# Side-chain replacements in a minibinder against a Diplodia seriata pentatricopeptide repeat protein

The target is a pentatricopeptide repeat-containing protein from Diplodia seriata.

Target sequence: MVAKGLQVPPHIYTSLMTHYFERHDLAAVDALWAQIEASGTVLDIVFFDRMIEQYARIHDVDRMMVFLKRMSNRGLAPGWPALQDVVVKLAEIGDWERFDQIVNDVEQGVGVARKGMRVSPDNVIHQFWKAVARKRALKPKPEPYQEIFPHAQQEKL

Starting binder sequence: SSSPSSSALAEVIREILADPDSPSARDLARDLIDWARDQGLPVDSDESTAEVVERFAELFGLNDDEAKALERLMREIRS

This is the structural model for those sequences.
Amino acid sequence: MVAKGLQVPPHIYTSLMTHYFERHDLAAVDALWAQIEASGTVLDIVFFDRMIEQYARIHDVDRMMVFLKRMSNRGLAPGWPALQDVVVKLAEIGDWERFDQIVNDVEQGVGVARKGMRVSPDNVIHQFWKAVARKRALKPKPEPYQEIFPHAQQEKL
Amino acid sequence: SSSPSSSALAEVIREILADPDSPSARDLARDLIDWARDQGLPVDSDESTAEVVERFAELFGLNDDEAKALERLMREIRS
């Protein structure tokens, strides 16, 4: 489609996606994504952050995580607000395994958190880390040690 | 399938412009002005706006009503 020297800039796709999310037309979102993939359009951080935010808003954790992975596969790292949406949503559904993985990636500057976005967890005024701390306080406590003793667990072996 | 006028993008743009009073139509018009300016196309007079709209109408397969709607929106926004 796109003629040489005339490329659709990513912010137009971002606006169009926002339009369909606001109308709750997820089939149109999927159709537009398929066209973007077929066209080979180069997308930016703003586009992926918006997709992550929009799927988080409608509580579609699976699609939220798909777009986070697509972003990472393209060598892009999400902005802090999008990462916050991800960890907040994962905590809300009780997915502490993926929550902890994302937080660890941010601490290590790997995976979804590329080099250059690391901020110390000790920075308690940073909005991302404030959100992480708040959600960790809601995490269920582990069961007391009595369940790790072998003699207490003979019924399932 | 690679034609811009038959693409999902073009269909979305046409759908939005069919309701030109919507906030989405205004946002789209602003984005298209920004795109034209990034390409070195002026959008600072009624004549230059009409020329840009003609290019977008060809690119996205806009009918006369859609193109007129876009032109009016761009005139309102560019000032």
């Amino acid at each position: 489609m796109v003629a040489k020297g005339l490329q659709v800039p990513p912010h137009i796709y971002t606006s169009l996606m926002t339009h369909y999310f606001e109308r709750h037309d997820l089939a149109a979102v999927d159709a537009l994504w398929a066209q973007i993939e077929a066209s080979g359009t180069v997308l930016d951080i703003v586009f992926f952050d918006r997709m992550i935010e929009q799927y988080a808003r409608i509580h579609d954790v699976d699609r939220m995580m798909v777009f986070l992975k697509r972003m990472s596969n393209r060598g892009l790292a999400p902005g802090w607000p999008a990462l916050q949406d991800v960890v907040v949503k994962l905590a809300e559904i009780g997915d502490w395994e993926r929550f902890d993985q994302i937080v660890n990636d941010v601490e290590q500057g790997v995976g979804v958190a590329r080099k250059g976005m690391r901020v110390s967890p000790d920075n308690v005024i940073h909005q991302f880390w404030k959100a992480v701390a708040r959600k960790r306080a809601l995490k269920p406590k582990p069961e007391p040690y009595q369940e790790i003793f072998p003699h207490a667990q003979q019924e399932k072996l | 399938s690679s034609s811009p006028s038959s693409s999902a993008l073009a269909e979305v743009i046409r759908e939005i412009l069919a309701d030109p009073d919507s906030p989405s139509a205004r946002d789209l018009a602003r984005d298209l002005i920004d795109w034209a300016r990034d390409q070195g196309l002026p959008v600072d007079s009624d004549e230059s706006t009409a020329e840009v709209v003609e290019r977008f109408a060809e690119l996205f397969g806009l009918n006369d009503d859609e193109a007129k709607a876009l032109e009016r929106l761009m005139r309102e926004i560019r000032s």

All structures and outcomes are computed rather than measured, with each effect inferred by comparing predicted interfaces.

## Trial 1: L9I and L28F

In the starting design, binder L9 on helix 1 rests against target V8 and L16, while binder L28 on helix 2 only grazes target L16. Together, L9I and L28F are predicted to destabilize the complex. The variant has no reliable placement on the target. A branch near the backbone or a bulkier ring may fit poorly, but the two effects cannot be separated.

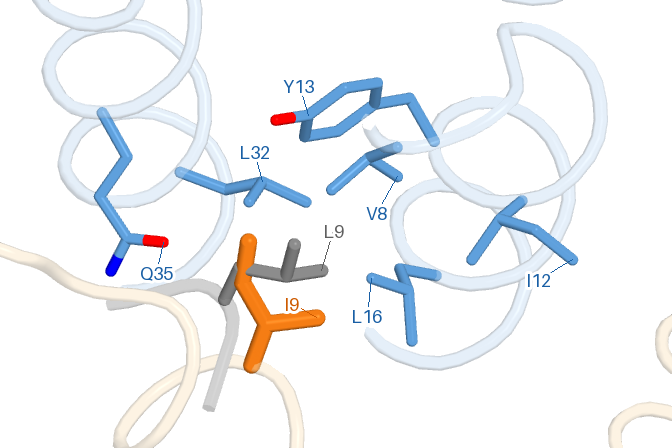
L9I is shown with the old side chain gray, the new one orange, and target V8, I12, Y13, L16, L32 and Q35 blue. Dashes in these pictures mark polar contacts in a single prediction; the text counts only contacts that most of the models share.

## Trial 2: S2P and W35F

S2P alters a binder loop residue with no stable target contact, and W35F shrinks a helix 2 ring that covers target L6, V8, P9 and I12. The pair ranks lower than the starting design. No dependable binding mode emerges. Phenylalanine may cover this nonpolar patch less fully, although a contribution from the proline is not excluded.

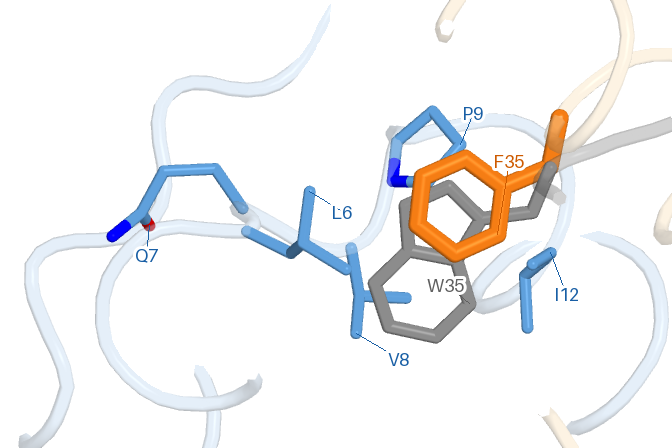
W35F is shown beside target L6, Q7, V8, P9 and I12.

## Trial 3: L9S

L9S puts a small hydroxyl side chain where the binder's leucine meets target V8 and L16. The predicted effect is negative. The binder's position becomes uncertain, possibly because a hydroxyl is costly to bury among hydrocarbon side chains.

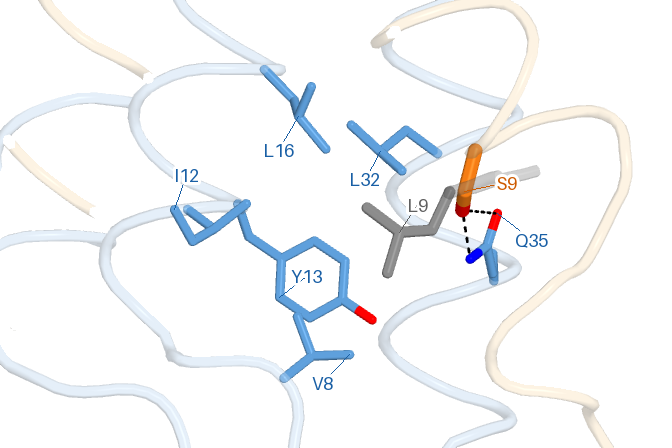
L9S is shown among target V8, Y13, L16 and their neighbors.

## Trial 4: L9R

L9R exchanges the same leucine, next to target V8 and L16, for a long, positively charged residue. This replacement is predicted to be deleterious. No well-defined complex results, probably because these nonpolar neighbors cannot compensate arginine for losing its surrounding water.

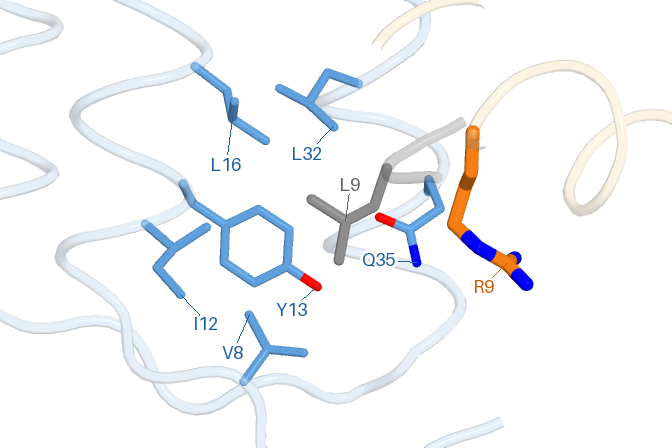
The L9R variant is laid onto the earlier design's pose, near target V8, Y13 and L16.

## Trial 5: L9A and I77V

L9A trims the binder side chain facing target V8 and L16 to a methyl group, and I77V shortens a helix 4 residue with no persistent target contact. The combination is predicted to boost binding greatly and becomes the current lead.

Binder A9 lies against target V8 and Y13, and binder D31 gains a backbone hydrogen bond to target H11. V77 remains off the interface, so A9 is the likelier cause, although it is not tested alone. A small nonpolar residue may let helix 1 settle closer without the burial cost of serine.

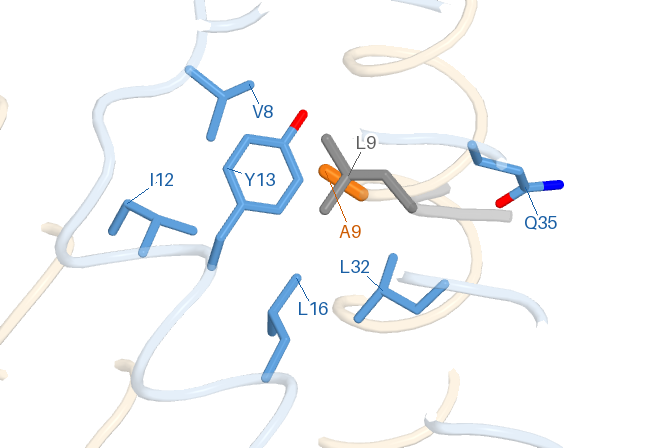
L9A is shown with nearby target residues, including V8, Y13 and L16.

## Trial 6: A9W

A9W places a large indole where the binder's alanine touches target V8 and Y13. The variant ranks far lower than the current lead. It cannot be positioned with confidence, which suggests that nonpolar character is insufficient here and that the side chain must also be small.

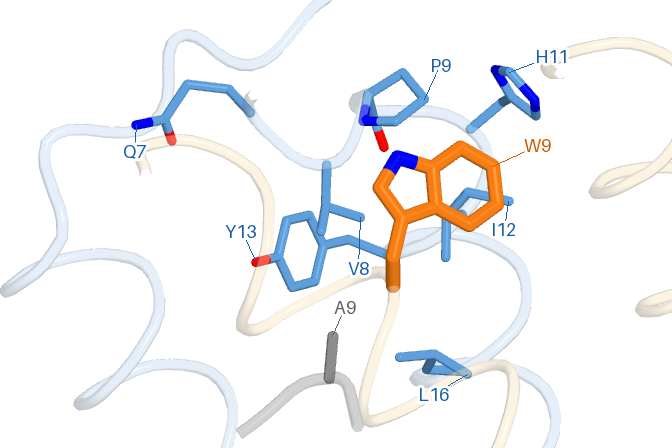
The A9W variant is superposed on the earlier design's pose, beside target V8, I12, Y13 and L16.

## Trial 7: S24V

Binder S24 on helix 2 leans on target H19 and forms a hydrogen bond with it. S24V is predicted to diminish binding sharply. The resulting interface is unresolved. Valine lacks the hydroxyl and adds a branch, so it may both forfeit the bond and crowd the histidine.

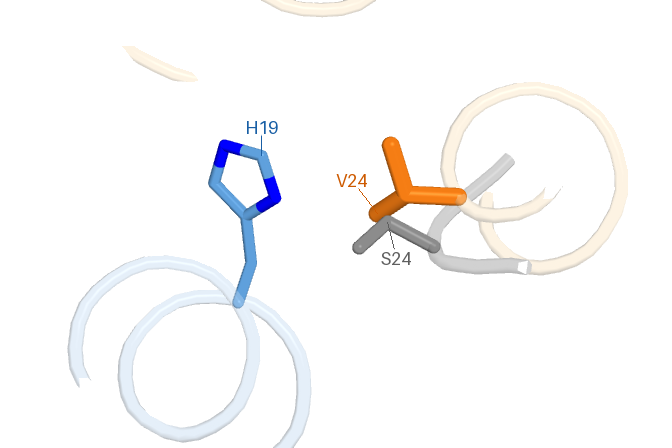
S24V is shown next to target H19.

## Trial 8: I16V and Q39N

I16V and Q39N each remove one carbon from a binder side chain: I16 on helix 1 contacts target H19, and Q39 on helix 2 contacts target L6. Their joint predicted effect is strongly negative. No reliable arrangement of the chains is found. The shorter residues may fall short of their partners, but neither can be singled out.

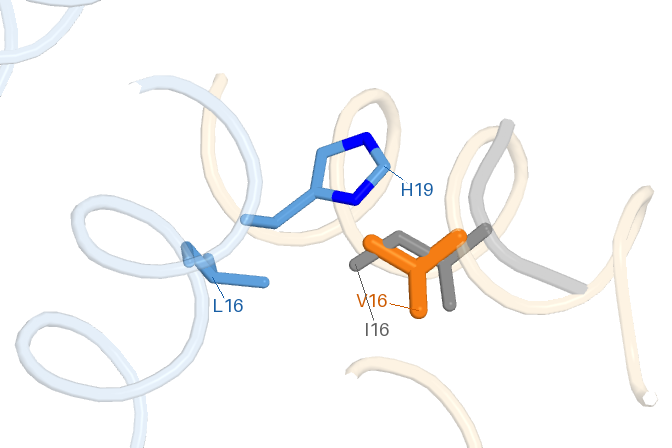
I16V is shown with target L16 and H19.

## Trial 9: D31N

Binder D31 on helix 2 sits against target H11, makes a backbone hydrogen bond to it, and also bonds to target S15. D31N, which removes the charge while preserving the shape, is predicted to destabilize the complex.

N31 still touches target H11 and hydrogen bonds to its backbone and to S15, but the binder shifts. Binder D27 gains a salt bridge to target R50, binder L28 meets target S15, and binder D38 bonds to target H11. Meanwhile, binder A8 and A9 lose their packing with target Q35 and Y13, and binder E15 loses its bond to target Y20. The losses along helix 1 appear to outweigh the gains along helix 2.

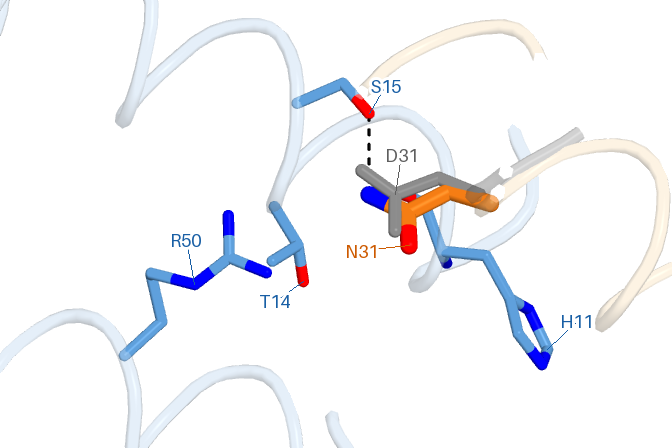
D31N is shown with the old binder laid onto the new pose, near target H11, T14, S15 and R50.

## Trial 10: Q39K

Q39K replaces the binder's neutral amide beside target L6 with a positively charged side chain. It is predicted to be highly deleterious. The binding mode is left undefined, perhaps because a charge is poorly accommodated against the leucine.

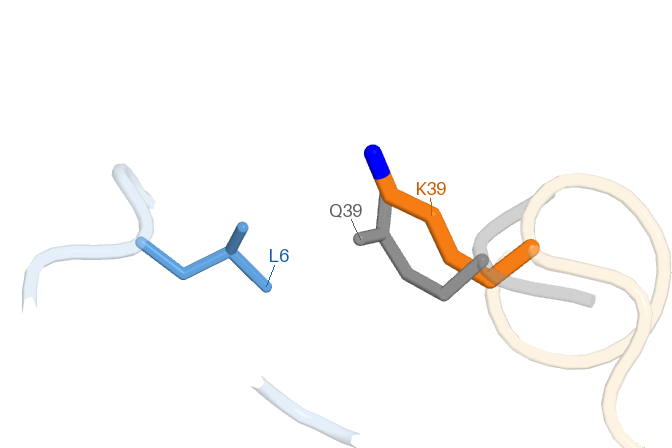
The Q39K variant is laid onto the earlier design's pose, next to target L6.

## Trial 11: L28M

Binder L28 makes only glancing contact with target L16, and L28M gives it a longer, more flexible side chain. This design ranks far below the current lead. It has no trustworthy placement, and so slight a contact does not explain so large an effect. Leucine may help support the binder's own fold, which would also be compatible with trial 1.

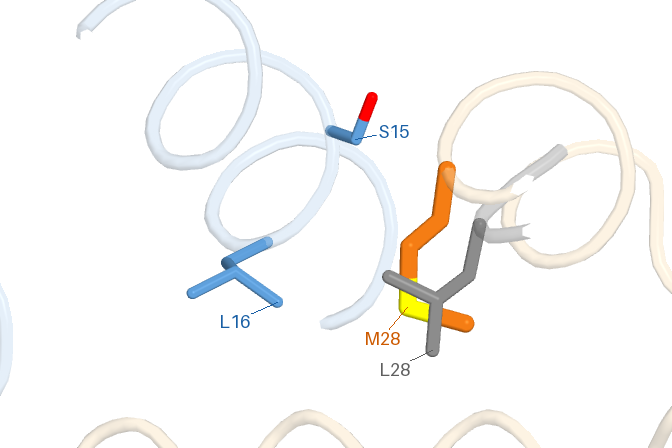
L28M is shown beside target S15 and L16.

## Trial 12: A8L and E15R

On helix 1, A8L enlarges a residue touching target Q35, and E15R reverses the charge of one that hydrogen bonds to target Y20 and forms a salt bridge with target R23. A large destabilization of the complex is predicted. The chains adopt no convincing arrangement. Crowding near Q35 and repulsion from R23 are both plausible causes.

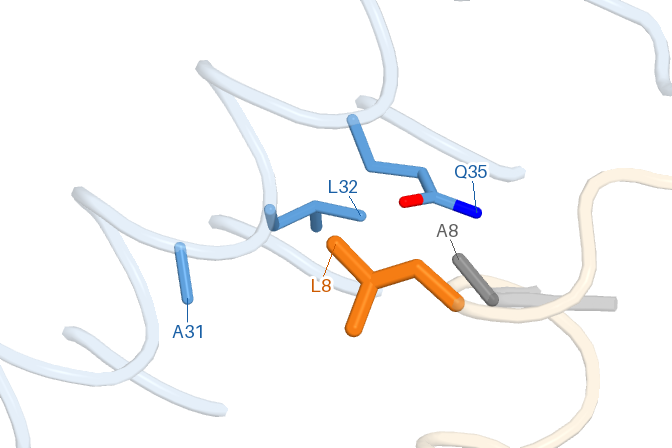
A8L is shown with target A31, L32 and Q35.

## Trial 13: A8P

A8P introduces proline early in helix 1, where the binder's alanine meets target Q35. The replacement is predicted to be beneficial and is carried into the current lead. P8 touches the same glutamine, so the contacts offer no explanation. Proline is often tolerated in a helix's first turn, and its restricted backbone may steady this end.

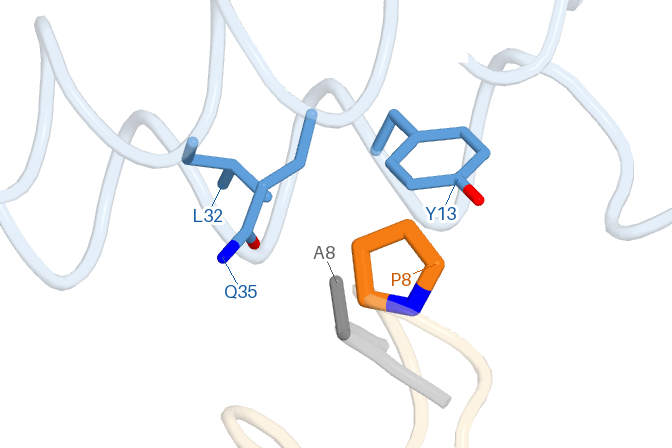
A8P is shown near target Y13, L32 and Q35.

## Trial 14: V12A

Binder V12 on helix 1 nestles among target L16, Y20 and L32, and V12A removes its two methyl branches. The change is predicted to stabilize the complex, making this variant the current lead.

The binder shifts, with A12 still against target L16 and Y20. Both A12 and P8 gain backbone hydrogen bonds to target Y20, and P8 now reaches target A31 and L32. In exchange, binder A9 leaves target V8 and Y13, and binder E15 gives up its bond to Y20. The smaller side chain probably lets the helix backbone approach the tyrosine.

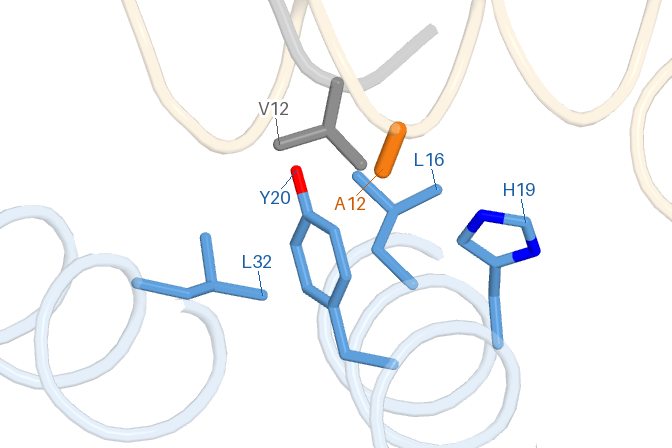
V12A is shown among target L16, H19, Y20 and L32.

## Trial 15: I16V

I16V, now on its own, shortens the binder residue resting on target H19. The variant ranks lower than the current lead. V16 still touches H19, but binder P8 and A12 lose their backbone bonds to target Y20, and binder E15 turns from H19 to Y20. Isoleucine's extra carbon may hold the helix where those backbone bonds can form.

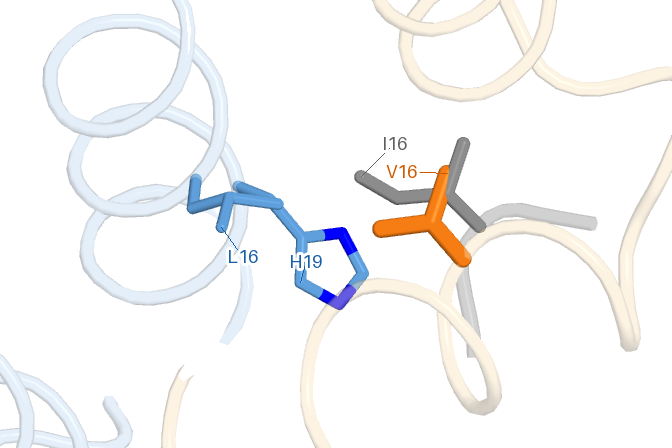
I16V is shown alongside target L16 and H19.

## Trial 16: S1N and I16V

S1N changes the binder's first residue, which has no lasting target contact, while I16V again shortens the neighbor of target H19. The pair is predicted to diminish binding. N1 stays free, V16 keeps its contact, and the same hydrogen bonds are lost as in trial 15. I16V therefore seems sufficient to account for the result.

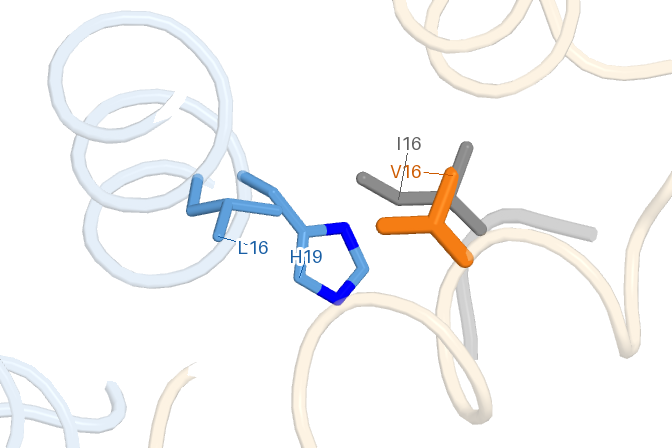
I16V is drawn with target L16 and H19.

## Trial 17: S1N and Q39A

S1N is combined with Q39A on helix 2, and neither original residue steadily contacts the target in the current lead. The predicted effect is neutral, and neither replacement is kept. N1 remains unengaged, while A39 just brushes target G5. Position 39 may matter less now that it no longer rests on target L6, or alanine may simply be easier to accommodate than lysine or asparagine.

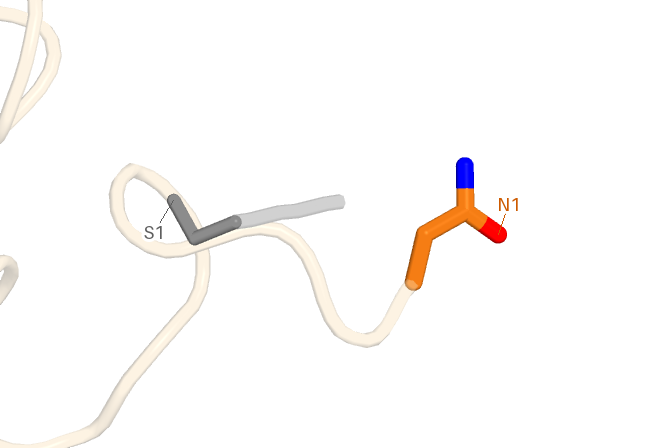
S1N is shown with the old binder laid onto the new pose and no target residue close enough to draw.

## Trial 18: I13T and L32A

I13T makes a helix 1 residue lying against target L16 smaller and more polar, and L32A truncates a helix 2 residue that skims target I12. Together they are predicted to be deleterious.

T13 scarcely reaches target L16, and A32 has no stable target contact. The binder shifts, losing both backbone bonds to target Y20, while binder E15 moves from target H19 to Y20 and binder S24 bonds to H19. Reduced nonpolar packing at either replaced site could underlie the movement.

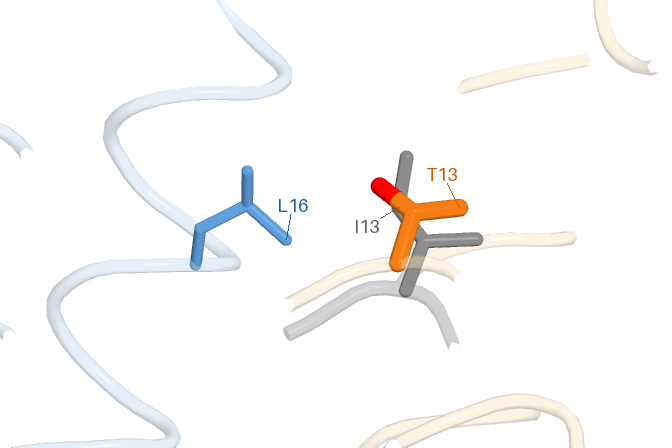
I13T is shown next to target L16.

## Trial 19: S7R and E15K

S7R enlarges a binder loop residue in light contact with target Q35. E15K reverses the charge of the glutamate that hydrogen bonds to target H19 and pairs with target R23. The predicted effect is strongly negative.

R7 still only grazes Q35, and K15 retains just a faint contact with H19. Binder S24 gains a bond to target E22 and binder F56 meets target I12, but binder W35 loses target V8. The missing salt bridge and repulsion from R23 are likely contributors, consistent with trial 12, although neither trial isolates position 15.

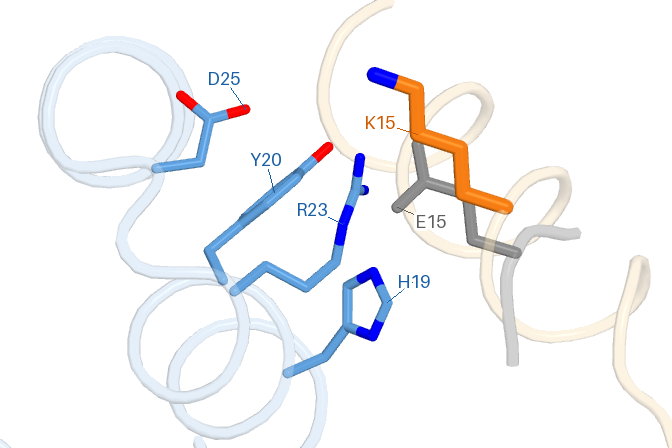
E15K is shown with target H19, Y20, R23 and D25.

## Final design and target preferences

The best design comes from trial 14. It carries A8P, L9A, V12A and I77V, ranks far higher than the start, and has a confidently predicted interface.

Final binder sequence: SSSPSSSPAAEAIREILADPDSPSARDLARDLIDWARDQGLPVDSDESTAEVVERFAELFGLNDDEAKALERLMREVRS

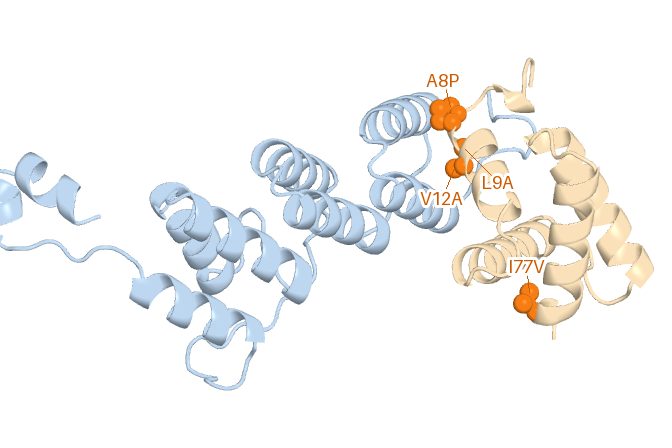
The final complex is shown with the target pale blue, the binder pale orange, and side chains that differ from the start as orange spheres.

The predictions favor compact, nonpolar residues early in helix 1. Binder P8 lies against target A31, L32 and Q35, and binder A12 against target L16 and Y20. Both make backbone hydrogen bonds to Y20, as binder A9 does to Q35. Further along, fuller side chains appear preferable: binder I16 against target H19 and, less certainly, binder I13 against target L16. An acidic residue at binder position 15 complements target H19 and R23.

On helix 2, the predictions favor retaining D31 beside target H11, I12 and S15, and the broad ring of W35 over target L6 to P9 and I12. The replacements to avoid are bulky or polar residues at binder position 9, valine at 16 and asparagine at 31, along with valine at 24, methionine at 28 and lysine at 39 as tested in an earlier lead. Paired replacements also argue, more tentatively, against a positive charge at 15 or a smaller ring at 35.